Scientist: The target is an archaeal class IV adenylate cyclase, with the sequence MGKRGFECEIRFLIDDIDKFMKRVNEFNPIVFRKYAFNDVFYIPEQAGEEWVKGFKLLRVRRWIKPVKYSQILFTRVRYVTVKGIPFKHTVYKGGKIEFYRGAFKTAKKIVRDLGFRHWITVKKEWGCLYRLEALEGKILCIEKVKDLGYVGEIEVWGMDLEKIALKMRSLTYKLGIPIDRIEAKPLARIYYEKVLEGRH

The starting minibinder is NKEIKEEAEDLRDDAEEFYLKVFAAGPKFKKLLKEVDKLVDQVEDLVDNPDPKNAKKVLDANKKTFKELQKKFQ

Here is the predicted structure of the unmutated complex.
């Protein structure tokens, strides 16, 4: 569970993971969580643009490591650009809202009984949360997403979007992330566009 | 084929449900929990990366292993 306030994050695709990790290692990273999970996204039968664009997100998160269990999670996100930085901003305080925790079979049945159908599955083959001690202890997430590659995320929590944007600008500069490489859409939408629409 | 993938998904779901029961039973079943965890991972690999030549054989072997592990819990 995160801090009170809005969860804000930037996301970027990592073309050369070895080069990026060399840069990260300059900031004394401390691994504090390793995991794997699949996000199984569901959409109503008559979904409007907010569902398809990934701004309303209903998912069964199926944890694989370190312990196997599933959650039904709902959230709404917006993308804002503040001081030139595009970032995700969750609509609900606390981020994602958990409706259920238990077996994957049961979670799937619940969302289907509510009238939702499967949309896409984003498989995070592994994920790692780093605390960057030399960068004010900020959290960097690196994930390997099946069929998409490596994805980085930086989270900053707060109520003041301008302060958040200034922190994001500082972090991206220090980590060598060009602003034009920051994705301005949710991961589910990125995956849909690059992996599913690009297949024949 | 499509039927084998569906059977593998059902087995994966059933094995995960069993995993949760073993997990809830506590630390005296830690060895069994690791065995069930491995089984779920093996079935997941079959779901995700089926080898069409061997898929039925692998599925049947995992079904047999699942039954054996369930007996260890009783």
């Amino acid at each position: 569970m995160g801090k009170r306030g809005f969860e804000c994050e930037i996301r970027f695709l990592i073309d050369d993971i070895d080069k990026f990790m060399k840069r990260v290692n300059e900031f004394n990273p401390i691994v504090f969580r390793k995991y794997a999970f699949n996000d199984v996204f569901y959409i109503p039968e008559q979904a409007g643009e907010e569902w398809v664009k990934g701004f309303k997100l209903l998912r069964v998160r199926r944890w694989i490591k370190p312990v196997k269990y599933s959650q039904i999670l709902f959230t709404r996100v917006r993308y804002v650009t503040v001081k030139g930085i595009p970032f995700k901003h969750t609509v609900y305080k606390g981020g994602k809202i958990e409706f259920y925790r238990g077996a994957f079979k049961t979670a799937k049945k619940i969302v289907r009984d509510l009238g939702f159908r499967h949309w896409i599955t984003v498989k995070k083959e592994w994920g790692c949360l780093y605390r960057l001690e030399a960068l004010e202890g900020k959290i960097l997430c690196i994930e390997k997403v099946k069929d998409l590659g490596y994805v980085g995320e930086i989270e900053v929590w707060g109520m003041d979007l301008e302060k958040i944007a200034l922190k994001m600008r500082s972090l991206t500069y220090k980590l060598g992330i060009p602003i034009d490489r920051i994705e301005a859409k949710p991961l589910a939408r990125i995956y849909y566009e690059k992996v599913l629409e690009g297949r024949h | 084929n499509k039927e084998i993938k569906e059977e593998a998904e059902d087995l994966r779901d059933d094995a995960e449900e069993f995993y949760l029961k073993v997990f809830a039973a506590g630390p005296k079943f830690k060895k069994l929990l690791k065995e069930v965890d491995k089984l779920v991972d093996q079935v997941e690999d079959l779901v995700d990366n089926p080898d069409p030549k061997n898929a039925k054989k692998v599925l049947d072997a995992n079904k047999k292993t699942f039954k054996e592990l369930q007996k260890k819990f009783q």

Colleague: All structures and outcomes here are computed from predicted complexes, not measured.

Scientist: What happens to binding if we go with D13->A + D48->G in the binder?

Colleague: It is predicted to get much weaker. In the starting design, our reference, D13 on the first helix forms a salt bridge with target K108, and D48 on the second forms one with target K123. Neither replacement carries a charge, and glycine can also loosen a helix. The variant has no reliable placement on the target, so its contacts are unknown.

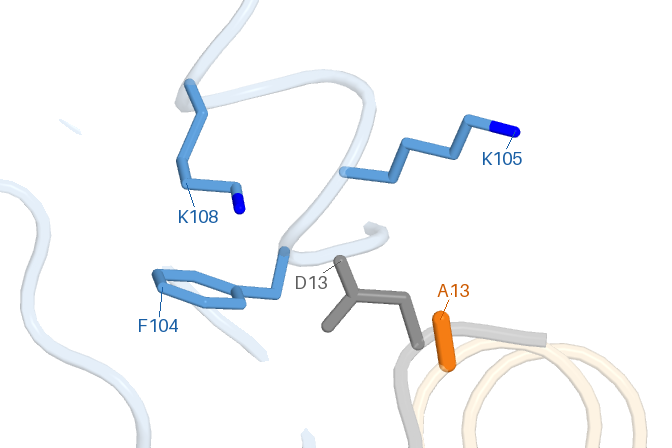
D13->A near target F104, K105 and K108, with the old side chain gray, the new one orange and target residues blue. Each close-up shows one of several predicted models, with close polar atoms joined by dashes; some don't hold up in repeat predictions, and the text doesn't count them.

Scientist: How does D13->E + E44->K look for binding?

Colleague: Poor; predicted binding deteriorates sharply, with no dependable pose. Glutamate keeps the charge facing target K108, though with a longer reach. Lysine puts a positive charge where binder E44 pairs with target R62. Repulsion there is the likelier cause, but the replacements aren't tested separately.

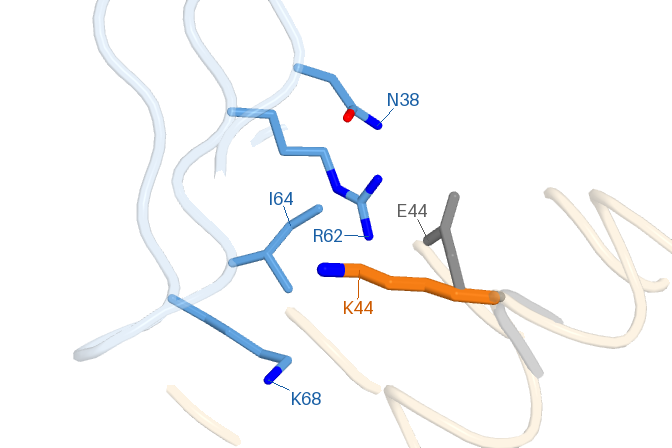
E44->K overlaid on the reference pose, near target R62, I64 and K68.

Scientist: Is E16->A + Y19->Q expected to increase affinity?

Colleague: No; a large decrease is expected, and the binder's position becomes uncertain. On its first helix, E16 lies against target R62 and pairs with its charge, while Y19 rests on the target loop residues V67 and K68. Alanine offers no charge and glutamine no aromatic face, so two neighboring supports probably go at once.

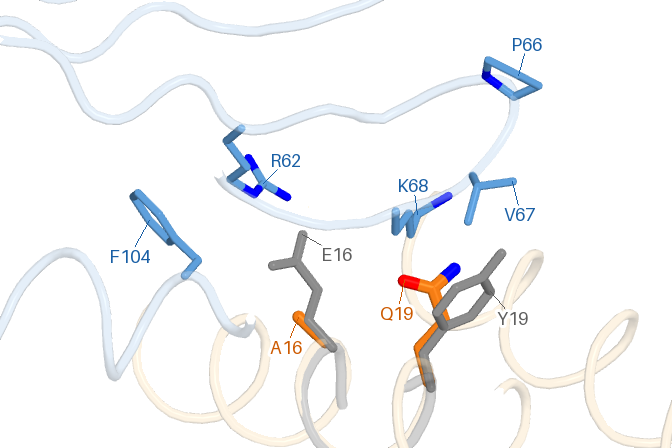
E16->A + Y19->Q overlaid on the reference pose, near target R62, V67 and K68.

Scientist: Does E16->R + D48->I improve complementarity at the interface?

Colleague: No, modelled binding worsens greatly, and no convincing complex emerges. Arginine would confront target R62 with its own charge, and isoleucine cannot replace the salt bridge to target K123.

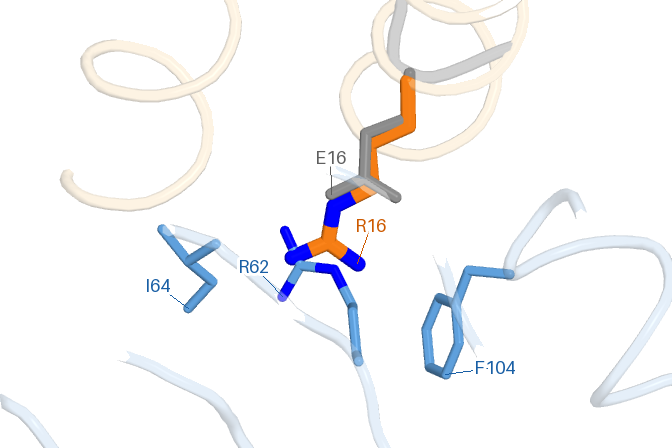
E16->R overlaid on the reference pose, near target R62, I64 and F104.

Scientist: Compared with the reference, does the D13->T + Y19->Q version bind better?

Colleague: No, predicted binding declines steeply, without a trustworthy pose. Both replacements are polar, but a hydroxyl is a poor substitute for the carboxylate facing target K108. Glutamine likely covers target V67 and K68 less well than a tyrosine ring.

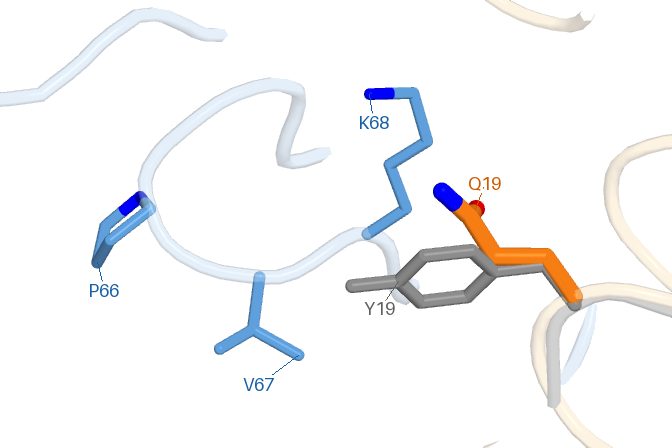
Y19->Q overlaid on the reference pose, near target P66, V67 and K68.

Scientist: Could R12->P + V40->S strengthen binding?

Colleague: No, a large reduction is predicted, and the docking is unresolved. Binder R12 touches target R62 but sits close to the like charges of both R62 and K108. Proline would remove that repulsion, yet it tends to break helices. Serine also gives up the nonpolar surface that binder V40 presents to target K68.

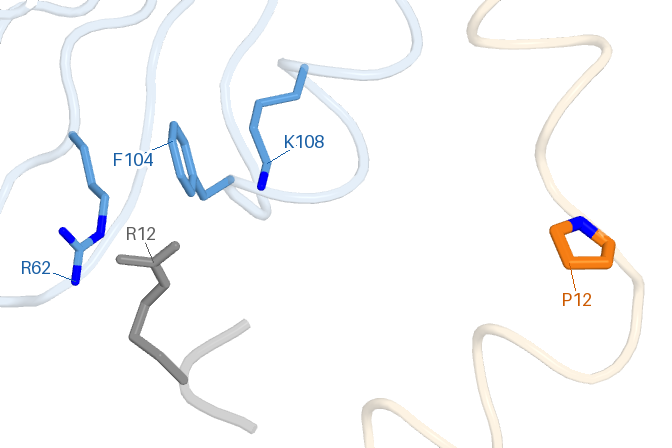
R12->P overlaid on the reference pose, near target R62, F104 and K108.

Scientist: What happens if we go with D13->F + D48->N?

Colleague: Computed binding gets far weaker, with no credible placement. The salt bridges to target K108 and K123 both lose their acid. Asparagine keeps roughly the shape of aspartate and phenylalanine adds bulk, so shape and size alone don't seem to compensate for the missing charges.

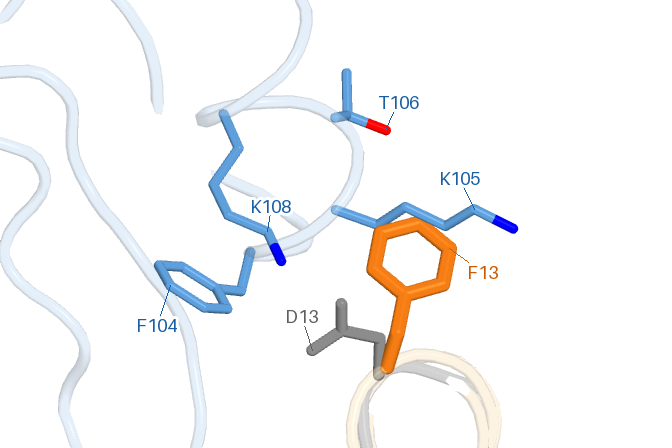
D13->F overlaid on the reference pose, near target F104, K105 and K108.

Scientist: How does D14->N + E16->K look?

Colleague: Poor; modelled binding falls a long way, and the pose is uncertain. Binder D14 normally forms a salt bridge with K105 on a target helix. Neutralizing it while placing a lysine opposite target R62 makes the binder's first helix more positive, which probably suits this basic surface badly.

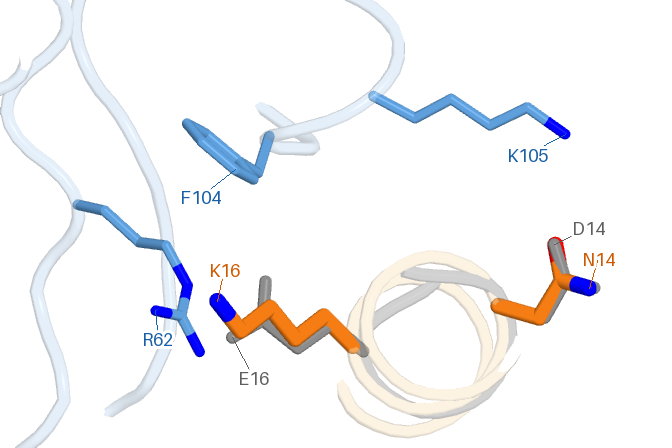
D14->N + E16->K overlaid on the reference pose, near target R62, F104 and K105.

Scientist: Is E16->R + Y19->V expected to raise affinity?

Colleague: No; a large drop is expected, with no well-defined complex. The charge facing target R62 is reversed again. Valine is hydrophobic, but it may be too short to reach target V67 and K68 as tyrosine does, and it is less comfortable in a helix.

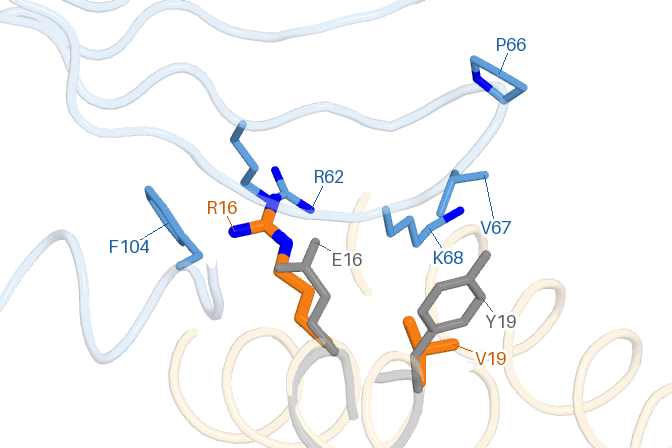
E16->R + Y19->V overlaid on the reference pose, near target R62, V67 and K68.

Scientist: Does D37->W + V40->Y give a better fit?

Colleague: No, predicted binding is much worse, and the arrangement can't be trusted. On the binder's second helix, D37 forms salt bridges with target K65 and K68, and V40 nestles against K68. Two large rings remove that charge pairing and may crowd the loop.

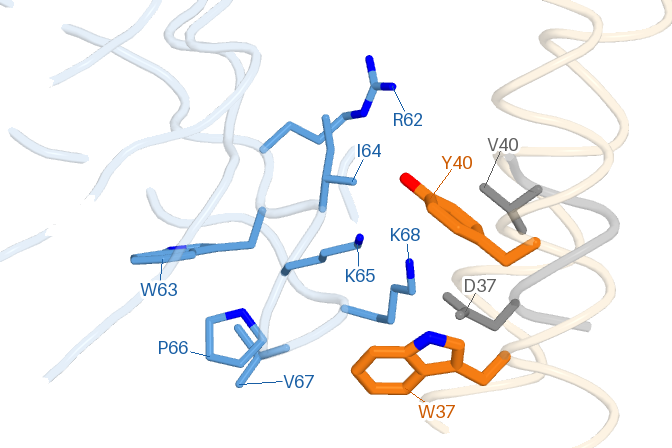
D37->W + V40->Y near target I64, K65, V67 and K68.

Scientist: Against the reference, does the D13->L + Y19->N version bind better?

Colleague: No, computed binding declines heavily, and the binder finds no reliable position. Leucine cannot pair with the charge of target K108, and asparagine is small and polar where tyrosine covers target V67 and K68. The starting design remains the reference.

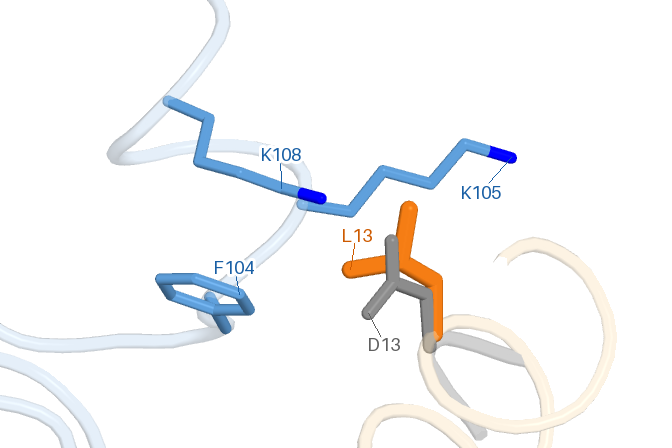
D13->L overlaid on the reference pose, near target F104, K105 and K108.

Scientist: Could E16->D + F23->L boost binding?

Colleague: Yes, a gain is predicted, and this becomes the reference. The shorter acid at binder position 16 trades its salt bridge with target R62 for a hydrogen bond to the backbone of target F104. L23 only grazes target V67, where phenylalanine made fuller contact.

Elsewhere, binder R12 gains contact with target F104, D13 with target K105, and L20 with target G102. The smaller side chains may let the first helix settle closer to this stretch, though neither replacement can take the credit alone.

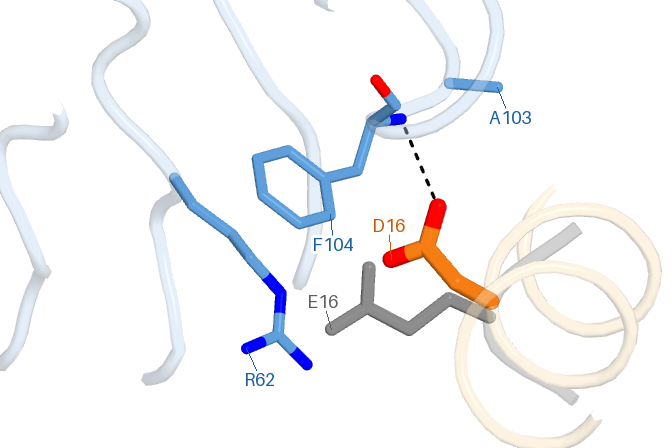
E16->D near target R62, A103 and F104.

Scientist: What happens if the next step is L20->A + L23->I?

Colleague: Predicted binding gets much weaker, leaving no dependable pose. Binder L20 now lies against target Y69, G102 and A103, and alanine would leave much of that patch uncovered. Since binder L23 has so little contact with target V67, I suspect position 20 more.

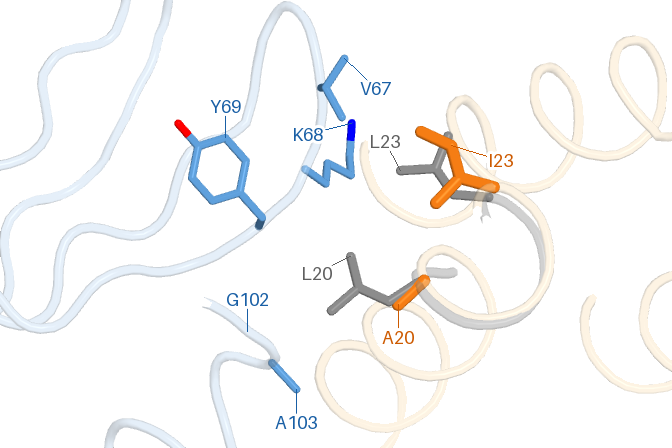
L20->A + L23->I near target V67, Y69, G102 and A103.

Scientist: How does R12->W + D16->W look for binding?

Colleague: Poor; the modelled loss is large and the placement unclear. Binder R12 leans on target F104, so an aromatic partner seems plausible there. But tryptophan at binder position 16 removes the carboxylate that bonds to the F104 backbone, and two bulky rings a turn apart may hold the helix away.

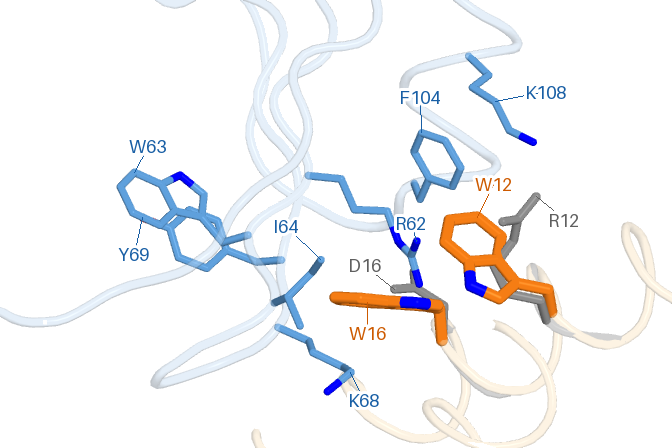
R12->W + D16->W overlaid on the reference pose, near target R62, F104 and K108.

Scientist: Is E17->N + L20->A expected to increase affinity?

Colleague: No; a large decrease is expected, with no convincing pose. Binder E17 touches target A103, and asparagine is shorter and uncharged. Alanine again strips down the side chain covering target Y69, G102 and A103. Two losses sharing L20->A suggest that bulk matters there, without proving it.

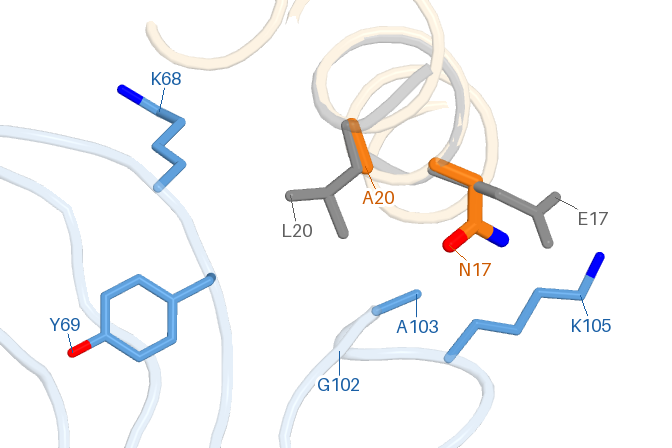
E17->N + L20->A overlaid on the reference pose, near target Y69, G102 and A103.

Scientist: Does V47->I + D60->N improve the interface?

Colleague: Yes, predicted binding improves, and both replacements carry into the new reference. Position 47 is on the binder's second helix and 60 on its third. Neither holds a steady contact with the target before or after, so the contacts don't explain the gain.

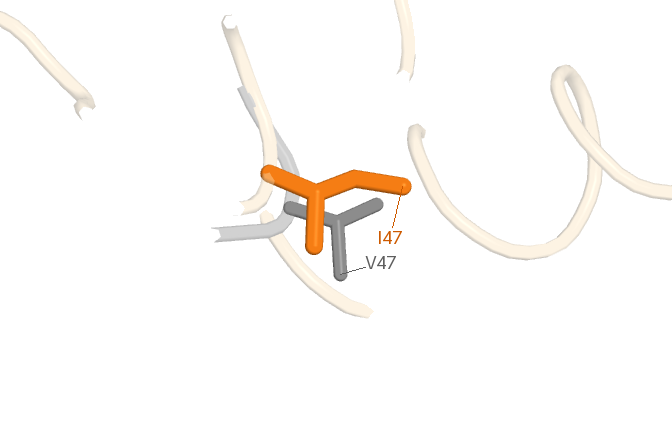
V47->I, with no target residue close enough to be drawn.

Scientist: Compared with that reference, does the V40->G + D41->F version bind better?

Colleague: No, predicted binding declines sharply. Glycine scarcely reaches target K68, and F41 exchanges a salt bridge with that lysine for contact with target I64 and K65.

The binder's first helix is affected too. D16 gains a salt bridge with target R62 but loses its bond to the F104 backbone, while D13 loses contact with target K105 and Y19 with target V67. Weakening the hold on K68 may shift the whole binder.

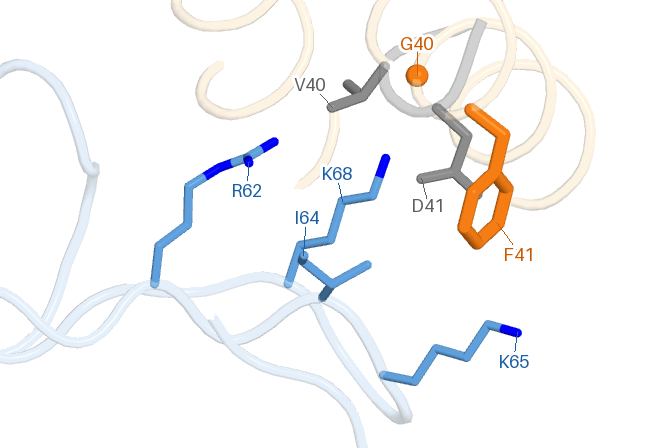
V40->G + D41->F near target R62, I64, K65 and K68.

Scientist: Could L20->M + E44->D strengthen binding?

Colleague: Yes, the prediction improves, and both replacements are kept. Binder M20 touches the same target residues as leucine, Y69, G102 and A103, and D44 keeps the salt bridge with target R62. Flexible methionine or the shorter acid may fit more snugly, but the unchanged partners don't reveal which.

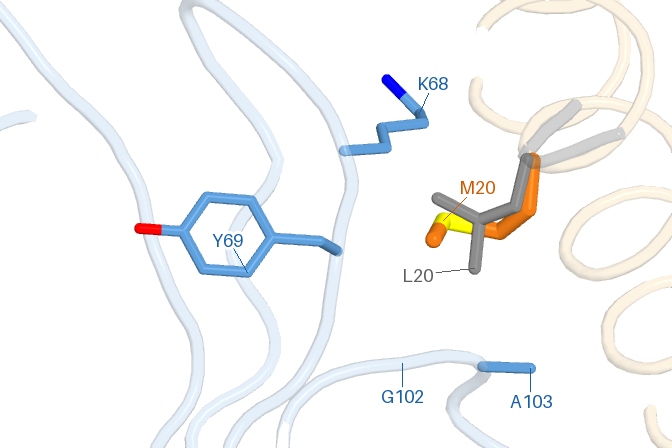
L20->M near target K68, Y69, G102 and A103.

Scientist: Which design comes out best overall?

Colleague: That last one, combining E16->D + L20->M + F23->L + E44->D + V47->I + D60->N. It is predicted to bind far better than the start, with a confidently modelled interface. Its sequence is NKEIKEEAEDLRDDADEFYMKVLAAGPKFKKLLKEVDKLVDQVDDLIDNPDPKNAKKVLNANKKTFKELQKKFQ

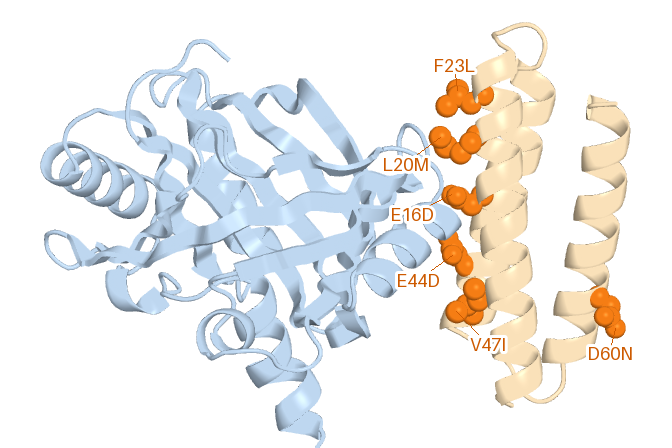
The final complex, with the target pale blue, the binder pale orange and side chains that differ from the start as orange spheres.

Scientist: So what does this target want from a binder?

Colleague: The predictions favor acids along two helices facing its basic residues. Binder D13 pairs with target K108, D14 with K105, D37 and D41 with K68, D44 with R62, and D48 with K123. A short acid at binder position 16 reaches the backbone of target F104.

They also favor nonpolar contact with the target's loops: an aromatic Y19 against V67 and K68, with a hydrogen bond to the K68 backbone; methionine or leucine at 20 over Y69, G102 and A103; and a compact V40 against K68.

They disfavor neutralizing or reversing the acids, shrinking 19, 20 or 40, putting proline or glycine into these helices, and forcing in large rings. Every replacement comes paired with another, so the overall pattern is firmer than the verdict on any single position.